Designing a two-helix binder against a BlaI/MecI/CopY family regulator

The surface covered here is a mostly greasy one, built from several separate parts of the target's chain: the loop at its very start, the end of one helix with the turn that follows, and two further helices near the end of the chain. Oily side chains make up its middle, and a row of acidic ones lines one side. The target is a BlaI/MecI/CopY family transcriptional regulator from Lachnospiraceae, a family best known for bacterial repressors that control antibiotic-resistance genes. The binder is a minibinder of 68 residues that lays two helices across this surface. Everything below, structures and outcomes alike, was computed by modelling each complex and judging its interface; nothing was measured in a laboratory.

Target: MNFLNLSPAEAEIMDLLWEGGERTNRELLISLNANGRDWKRQTLNTLLTRLIAKDLVKKSGHKFAAKLSKEEYSSVQTRSILETMYDGSLVNFVTAFAGGCQLSEEEASELRKLLDEKDWDIQ

Starting design: SEAIERRIAEEVALFERGAYKVQDDLVRLLARVAGASPEEIEAFERNFERPLQRAKKKITKRLRKELQ

Co-folded model of the target and the binder:
Amino acid sequence: MNFLNLSPAEAEIMDLLWEGGERTNRELLISLNANGRDWKRQTLNTLLTRLIAKDLVKKSGHKFAAKLSKEEYSSVQTRSILETMYDGSLVNFVTAFAGGCQLSEEEASELRKLLDEKDWDIQ
Amino acid sequence: SEAIERRIAEEVALFERGAYKVQDDLVRLLARVAGASPEEIEAFERNFERPLQRAKKKITKRLRKELQ
């Protein structure tokens, strides 16, 4: 289980990286404090370390960048949650989800987009 | 340790919040595109709870193993 869920503080950092691209620790700290936070560098460094450990941020030299786009992150997070809830079987989820109704081709397409269809080819 | 247990509680809470967001997205799909009745939506919501609670226990168990 990859723990890709973001705390409010982590989400704020990710939003800055998704909107602004690569940032140094100093640039991030300035932006966060301008938005009403009162953080010290050590606090930010702890959170960046957590995000790198979650494989959501990469460090290149002195700059930090989001590893996934915001859209890619949302899809991966949704899939991870459902896989965890249904014992690693999205088939079990789809069976439970669709068992009470019939899905049209359009509905199935929207569900596949939510779950990132490439993962359905791996069983 | 107390720090490890706090970290576990935080991760479980974040997972649960994410799961309810996913549930909301799925309810909107059922209502908008599948035309599910209110009864069908309520059944889906009820049936979502047991997998969610089971997942929270698995996450707790896994994190204790990984963080000790």

In the starting model, helix 1 of the binder does much of the work. Its L14 touches the target's N5, L6 and S7, F15 sits against I81, T84 and M85, and V22 meets T78, I81 and L82. Further along, L26, L29, L30 and V33 cover F93, F97, E107, E110 and L111, and R32 forms a salt bridge with E110. Helix 2 adds F44 against F97, F48 and P51 near M85, A55 against T84 and M85, and I59 and L63 against F3. Its K58 pairs with D87.

Each mutant below was built on the reference, meaning the best design so far. A swap was kept only if it was predicted to improve on that reference; otherwise the next mutant started from the same reference again.

The first mutant was R32→K, late in helix 1. Computed binding stayed about level, and the reference was unchanged. R32 had a salt bridge with the target's E110, while K32 made no steady contact with the target at all. Both side chains are positively charged, but the shorter lysine did not hold the pairing in the model. That suggests this one salt bridge counted for little in the prediction.

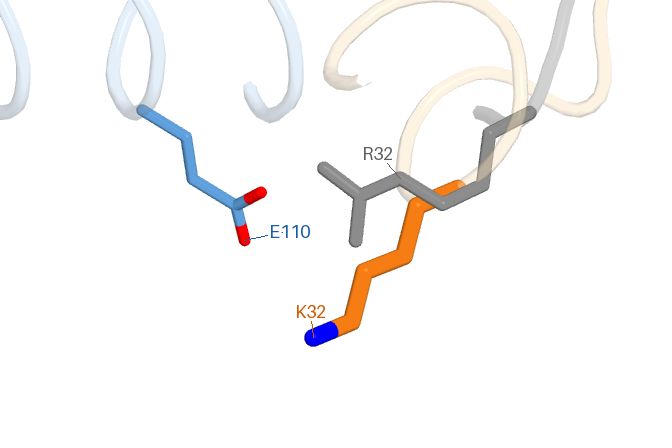
R32→K on the binder, with the old side chain in gray, the new one in orange and the target's E110 in blue. Dashes in these pictures mark polar contacts in a single prediction; a bond that most other predictions lack is treated as absent in the text.

Next came R62→K, near the far end of helix 2. The modelled interaction was neither clearly stronger nor clearly weaker. R62 lay against the target's M1, and K62 did the same. Elsewhere, the binder's V33 lost its contact with E107, without visible cost. Lysine keeps the positive charge and a long, flexible chain, which probably explains why the exchange was tolerated.

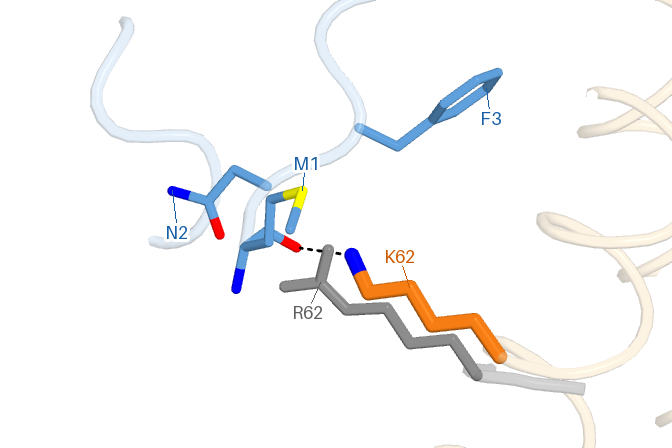
R62→K, shown with the target's M1, N2 and F3.

R17→P fell in the middle of helix 1. It was computed to be strongly unfavorable, and the reference stood. R17 made only glancing contact with the target's P8, so little was at stake there directly. With P17, though, the modelling no longer settled on a trustworthy placement of the binder. Proline lacks the backbone hydrogen that helps hold a helix together, so the likely trouble is damage to helix 1 itself.

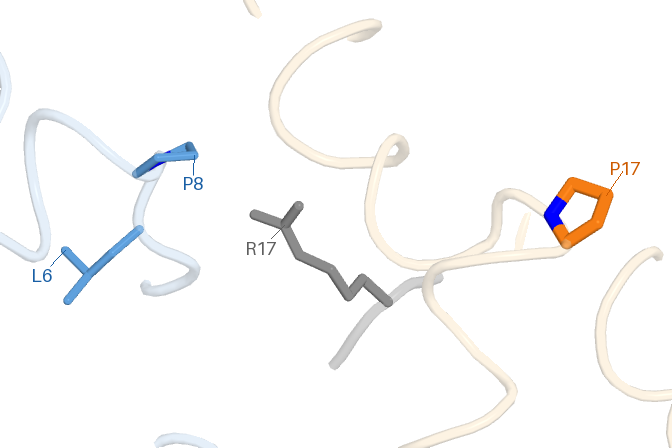
R17→P, laid onto the earlier design's pose, with the target's L6 and P8.

L29→M changed one oily side chain for another on helix 1. Predicted binding barely moved. L29 had rested against the target's E110 and L111; M29 kept L111 and let go of E110. The two side chains are similar in size and both are nonpolar, which fits an even result.

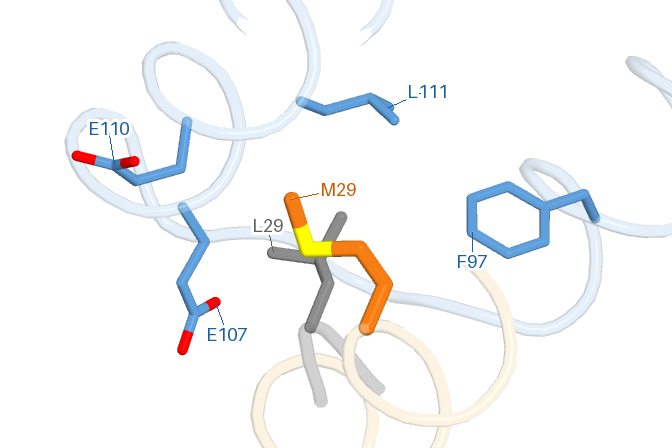
L29→M, shown with the target's F97, E107, E110 and L111.

At the neighboring position, L30→F brought in an aromatic ring. The computed result was again on a par with the reference, which stayed in place. L30 touched the target's F97, and so did F30. The site seems able to take the larger ring, but the added bulk earned no predicted benefit.

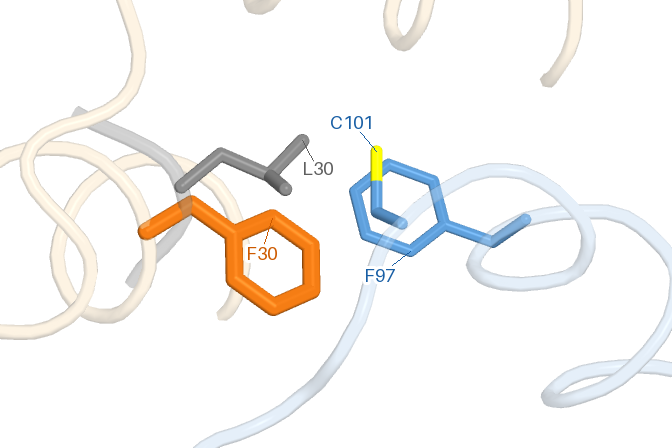
L30→F, shown with the target's F97 and C101.

L26→I altered the shape of a side chain in the oily center of the interface. In the model, the interaction held steady. L26 sat against the target's F93 and F97, while I26 kept F93 and exchanged F97 for L82. The binder's E40 also picked up a contact with C101. Isoleucine is as greasy as leucine, so one oily contact probably made up for another.

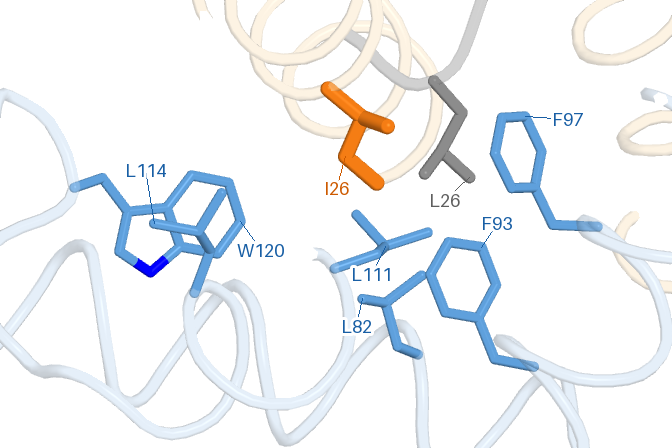
L26→I, shown with the target's L82, F93, F97, L111, L114 and W120.

P51→Y put a large aromatic side chain partway along helix 2. Computed binding came out much as before, and the swap was not kept. Both P51 and Y51 lay against the target's M85 and Y86. Two neighbors on the binder gave something up, however: A55 lost T84 and I59 lost F3. The bigger ring may have cost those neighbors about as much as it contributed.

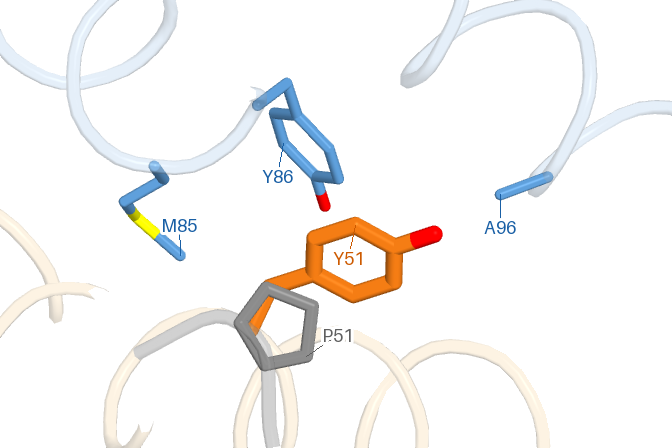
P51→Y, shown with the target's M85, Y86 and A96.

V33→K placed a positive charge where helix 1 faces the target's acidic row. The predicted outcome was no real change. V33 had touched E107 and E110; K33 held on to E107 only, and the binder's I59 lost F3. Opposite charges should attract here, but the model showed no salt bridge for K33. Any attraction was perhaps just enough to offset the lost contacts.

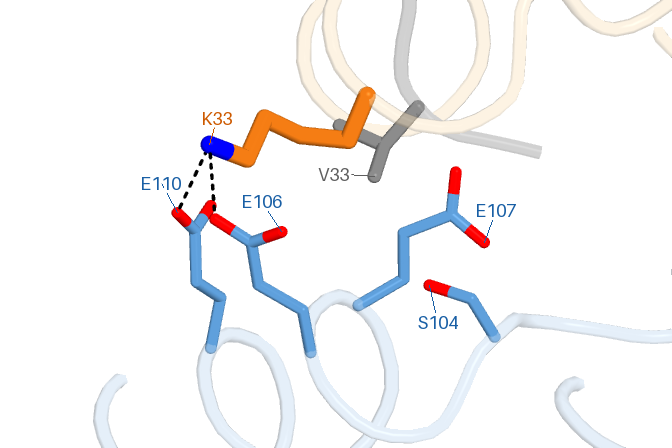
V33→K, shown with the target's S104, E106, E107 and E110.

F15→L replaced an aromatic ring early in helix 1 with a smaller oily side chain. The modelled interaction got weaker, and F15 stayed in the reference. F15 was firmly seated against the target's I81, T84 and M85. L15 only grazed N5 and T84. Leucine is still greasy, so the loss more likely comes from its smaller size, which leaves this pocket less well filled.

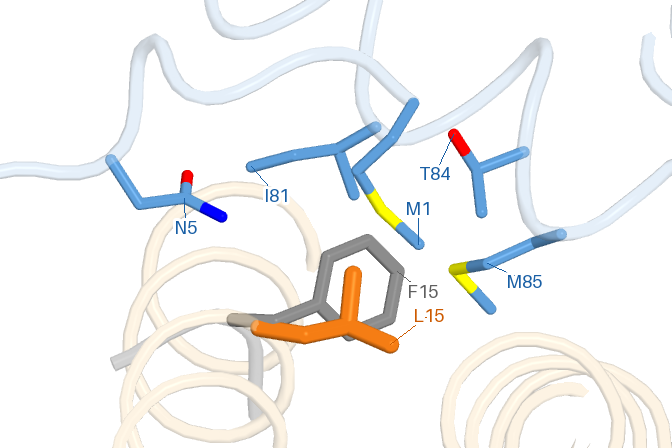
F15→L, shown with the target's M1, N5, I81, T84 and M85.

E66→M sat close to the end of helix 2. Computed binding was essentially the same as the reference's. E66 had just brushed the target's F3, and M66 made no lasting contact. With so little touching the target before or after, the position appears to lie at the edge of the interface.

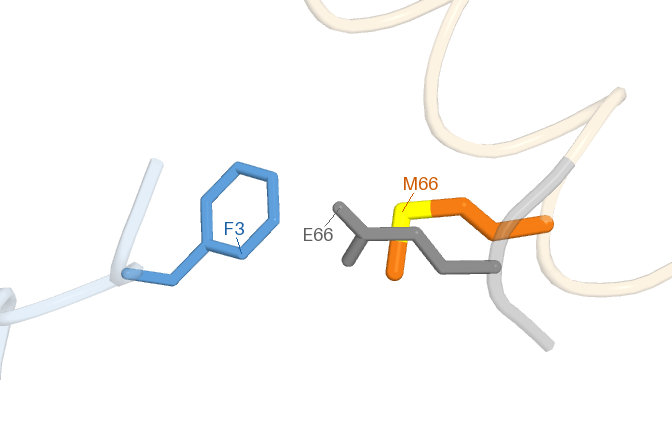
E66→M, shown with the target's F3.

E11→A removed an acidic side chain from the early part of helix 1. Computed binding went down sharply, and the modelling could not place this mutant with any confidence. E11 had made only a slight contact with the target's F3. The contacts do not account for so large a drop, and the cause is left open.

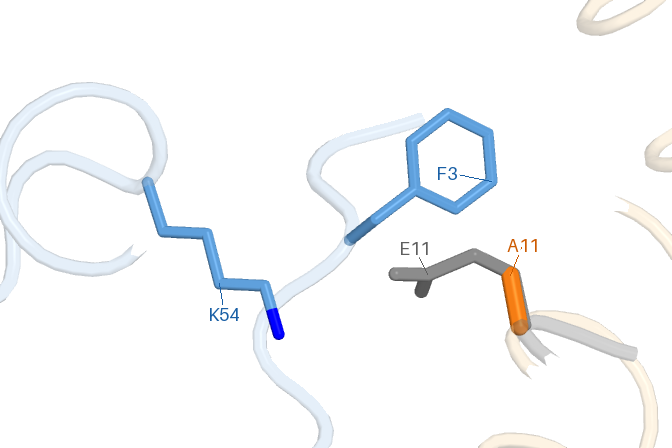
E11→A, laid onto the earlier design's pose, with the target's F3 and K54.

A55→H enlarged a small side chain on helix 2. This too was computed to be highly unfavorable, and the binder lost its reliable predicted placement. A55 is tiny and lay directly against the target's T84 and M85. Histidine is much larger and also polar, so it probably does not fit where the two surfaces come this close.

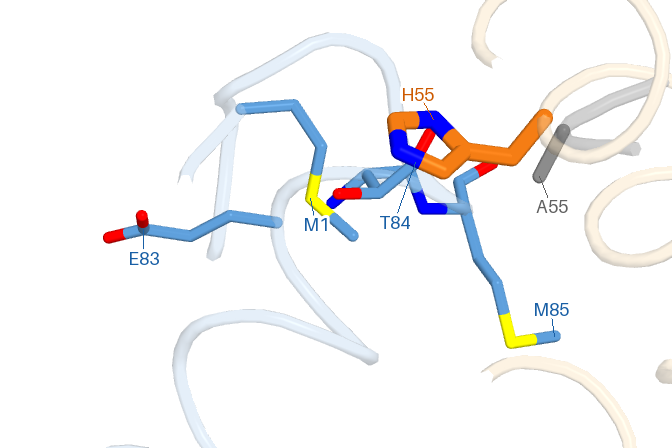
A55→H, laid onto the earlier design's pose, with the target's M1, E83, T84 and M85.

A34→R put a long, positively charged side chain near the end of helix 1. The modelled interaction got stronger, and this mutant became the new reference. A34 had hardly met the target's E107. R34 lay against E107, formed a salt bridge with it, and used its side chain to hydrogen-bond to the backbone of F97. The binder's V33 also reached E106. There were losses on helix 2, where K58 dropped its hydrogen bond to the backbone of T84 and I59 moved off F3. The likeliest reason for the net gain is the new positive charge beside an acidic residue.

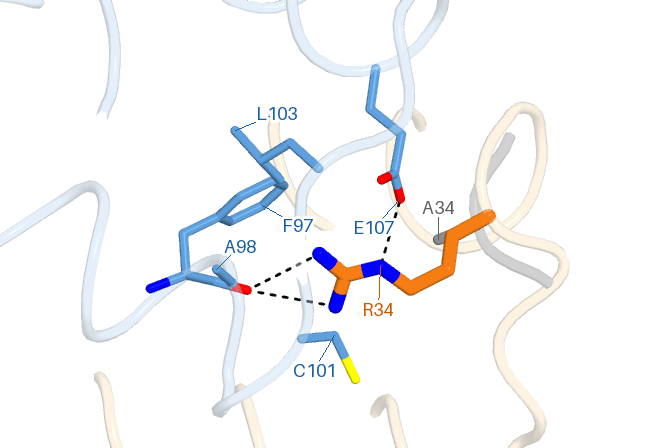
A34→R, shown with the target's F97, A98, C101, L103 and E107.

With R34 now in the reference, L63→M tested helix 2 near its end. Computed binding was about equal to that of the new reference. L63 touched the target's F3, and M63 kept that contact. Both side chains are nonpolar and of similar size, so an even result is unsurprising.

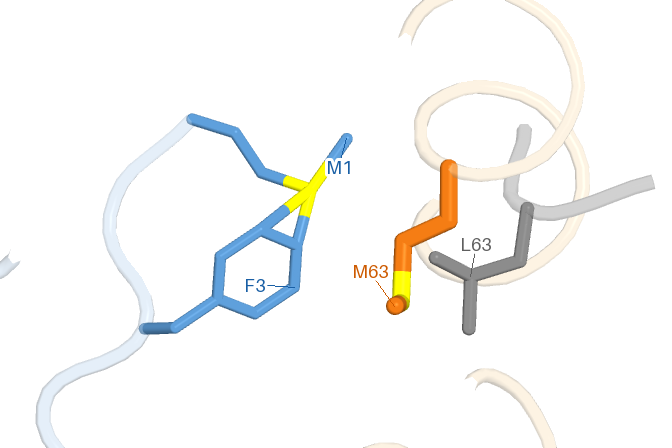
L63→M, shown with the target's M1 and F3.

Q23→M changed a polar side chain on helix 1 to an oily one. The mutant was predicted to bind less well, and Q23 was retained. Neither Q23 nor M23 had any steady contact with the target. The interface therefore gives no explanation for the decline.

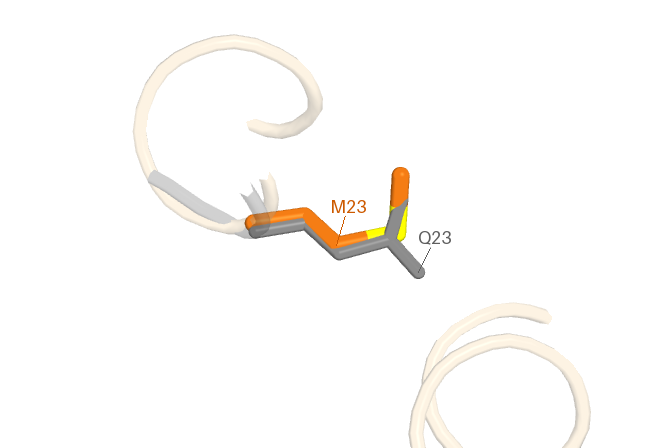
Q23→M, at a position with no target residue close enough to be drawn.

L26→Y returned to the oily center, this time with a larger ring. The swap was computed to be unfavorable, and L26 remained. L26 now lay against the target's F93, F97 and L114. Y26 kept both phenylalanines and traded L114 for L111 and L115, so its own contacts did not shrink. The neighbors on the binder fared less well: L29 lost F97, R32 lost its salt bridge with E110, and R34's hydrogen bond moved from the backbone of F97 to that of Q102. R62 did regain M1. Tyrosine's extra bulk probably disturbed an arrangement that suited leucine.

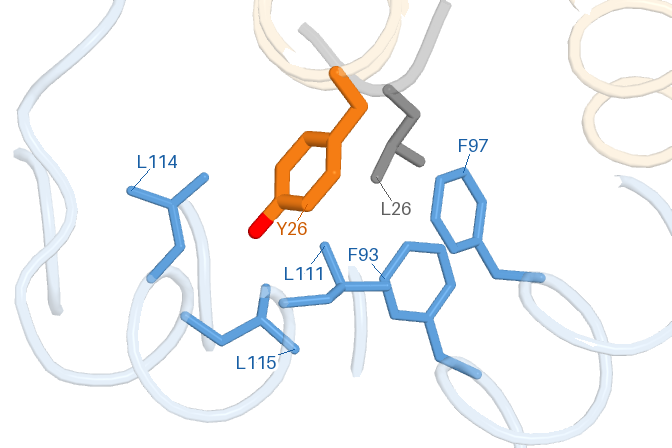
L26→Y, shown with the target's F93, F97, L111, L114 and L115.

L14→I reshaped an oily side chain near the start of the interface on helix 1. The modelled interaction showed no meaningful change. In this reference L14 had only light contact with the target's N5 and L6, whereas I14 lay more fully against N5, L6 and S7. The added contact did not turn into a predicted gain, which suggests this edge of the interface has limited influence.

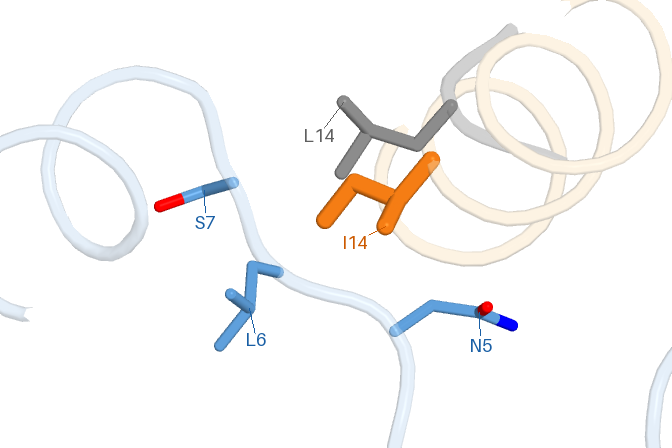
L14→I, shown with the target's N5, L6 and S7.

L29→I went back to a position on helix 1 that faces both oily and acidic residues. Computed binding went up, and the mutant replaced the reference. L29 had touched the target's F97, E110 and L111; I29 kept F97 and E110 but gave up L111. On helix 2, I59 regained its contact with F3. Isoleucine is as greasy as leucine but branches closer to the backbone, and that shape may suit the site better. The contacts alone do not settle the matter.

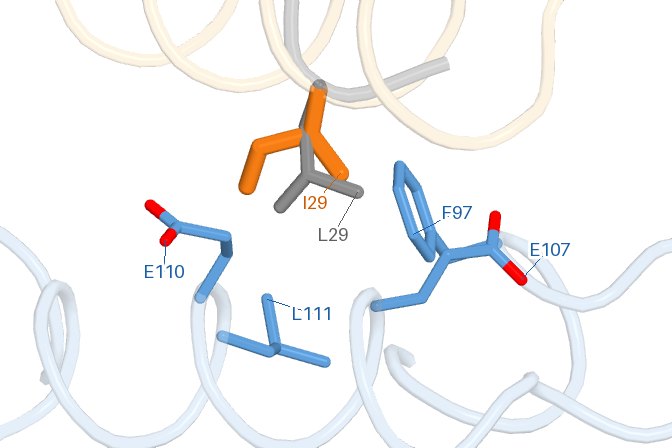
L29→I, shown with the target's F97, E107, E110 and L111.

That mutant was the best of the series. It differs from the starting design by two swaps, A34→R and L29→I, and its computed binding is far better than the start's, with a confidently predicted interface.

Final design: SEAIERRIAEEVALFERGAYKVQDDLVRILARVRGASPEEIEAFERNFERPLQRAKKKITKRLRKELQ

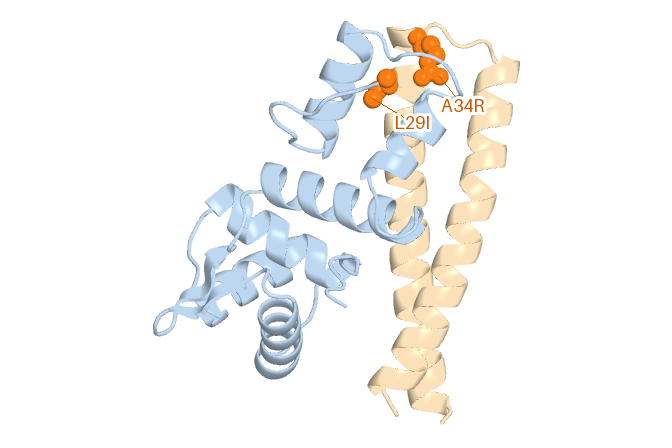
The whole final complex, with the target in pale blue, the binder in pale orange and the side chains that differ from the start as orange spheres.

What does this target want from a binder? The predictions favor a greasy core on helix 1, facing the target's F93, F97 and L114. Leucine serves well at position 26: isoleucine matched it in the starting design, but tyrosine was worse once R34 was present. At position 29, isoleucine was favored over leucine, though only with R34 already in place; methionine, tried earlier, merely held level. Position 30 accepted either leucine or phenylalanine.

Position 15 favors a full aromatic ring against I81, T84 and M85, since leucine there was weaker. Position 55 favors something as small as alanine against T84 and M85, and the much bulkier histidine was predicted to be ruinous.

Along the acidic row, charge helped most at position 34, where arginine could reach both E107 and the backbone of F97. A positive charge is no guarantee by itself, since lysine at position 33 brought no gain, and weakening the charged contact at position 32 cost nothing noticeable.

The predictions also warn against proline at position 17, within helix 1, and against losing E11 or Q23, even though the contacts explain neither of those two. Positions 14, 51, 62, 63 and 66 were forgiving of the single swaps tried there, so they look like poor places to seek large gains, though other side chains remain untested.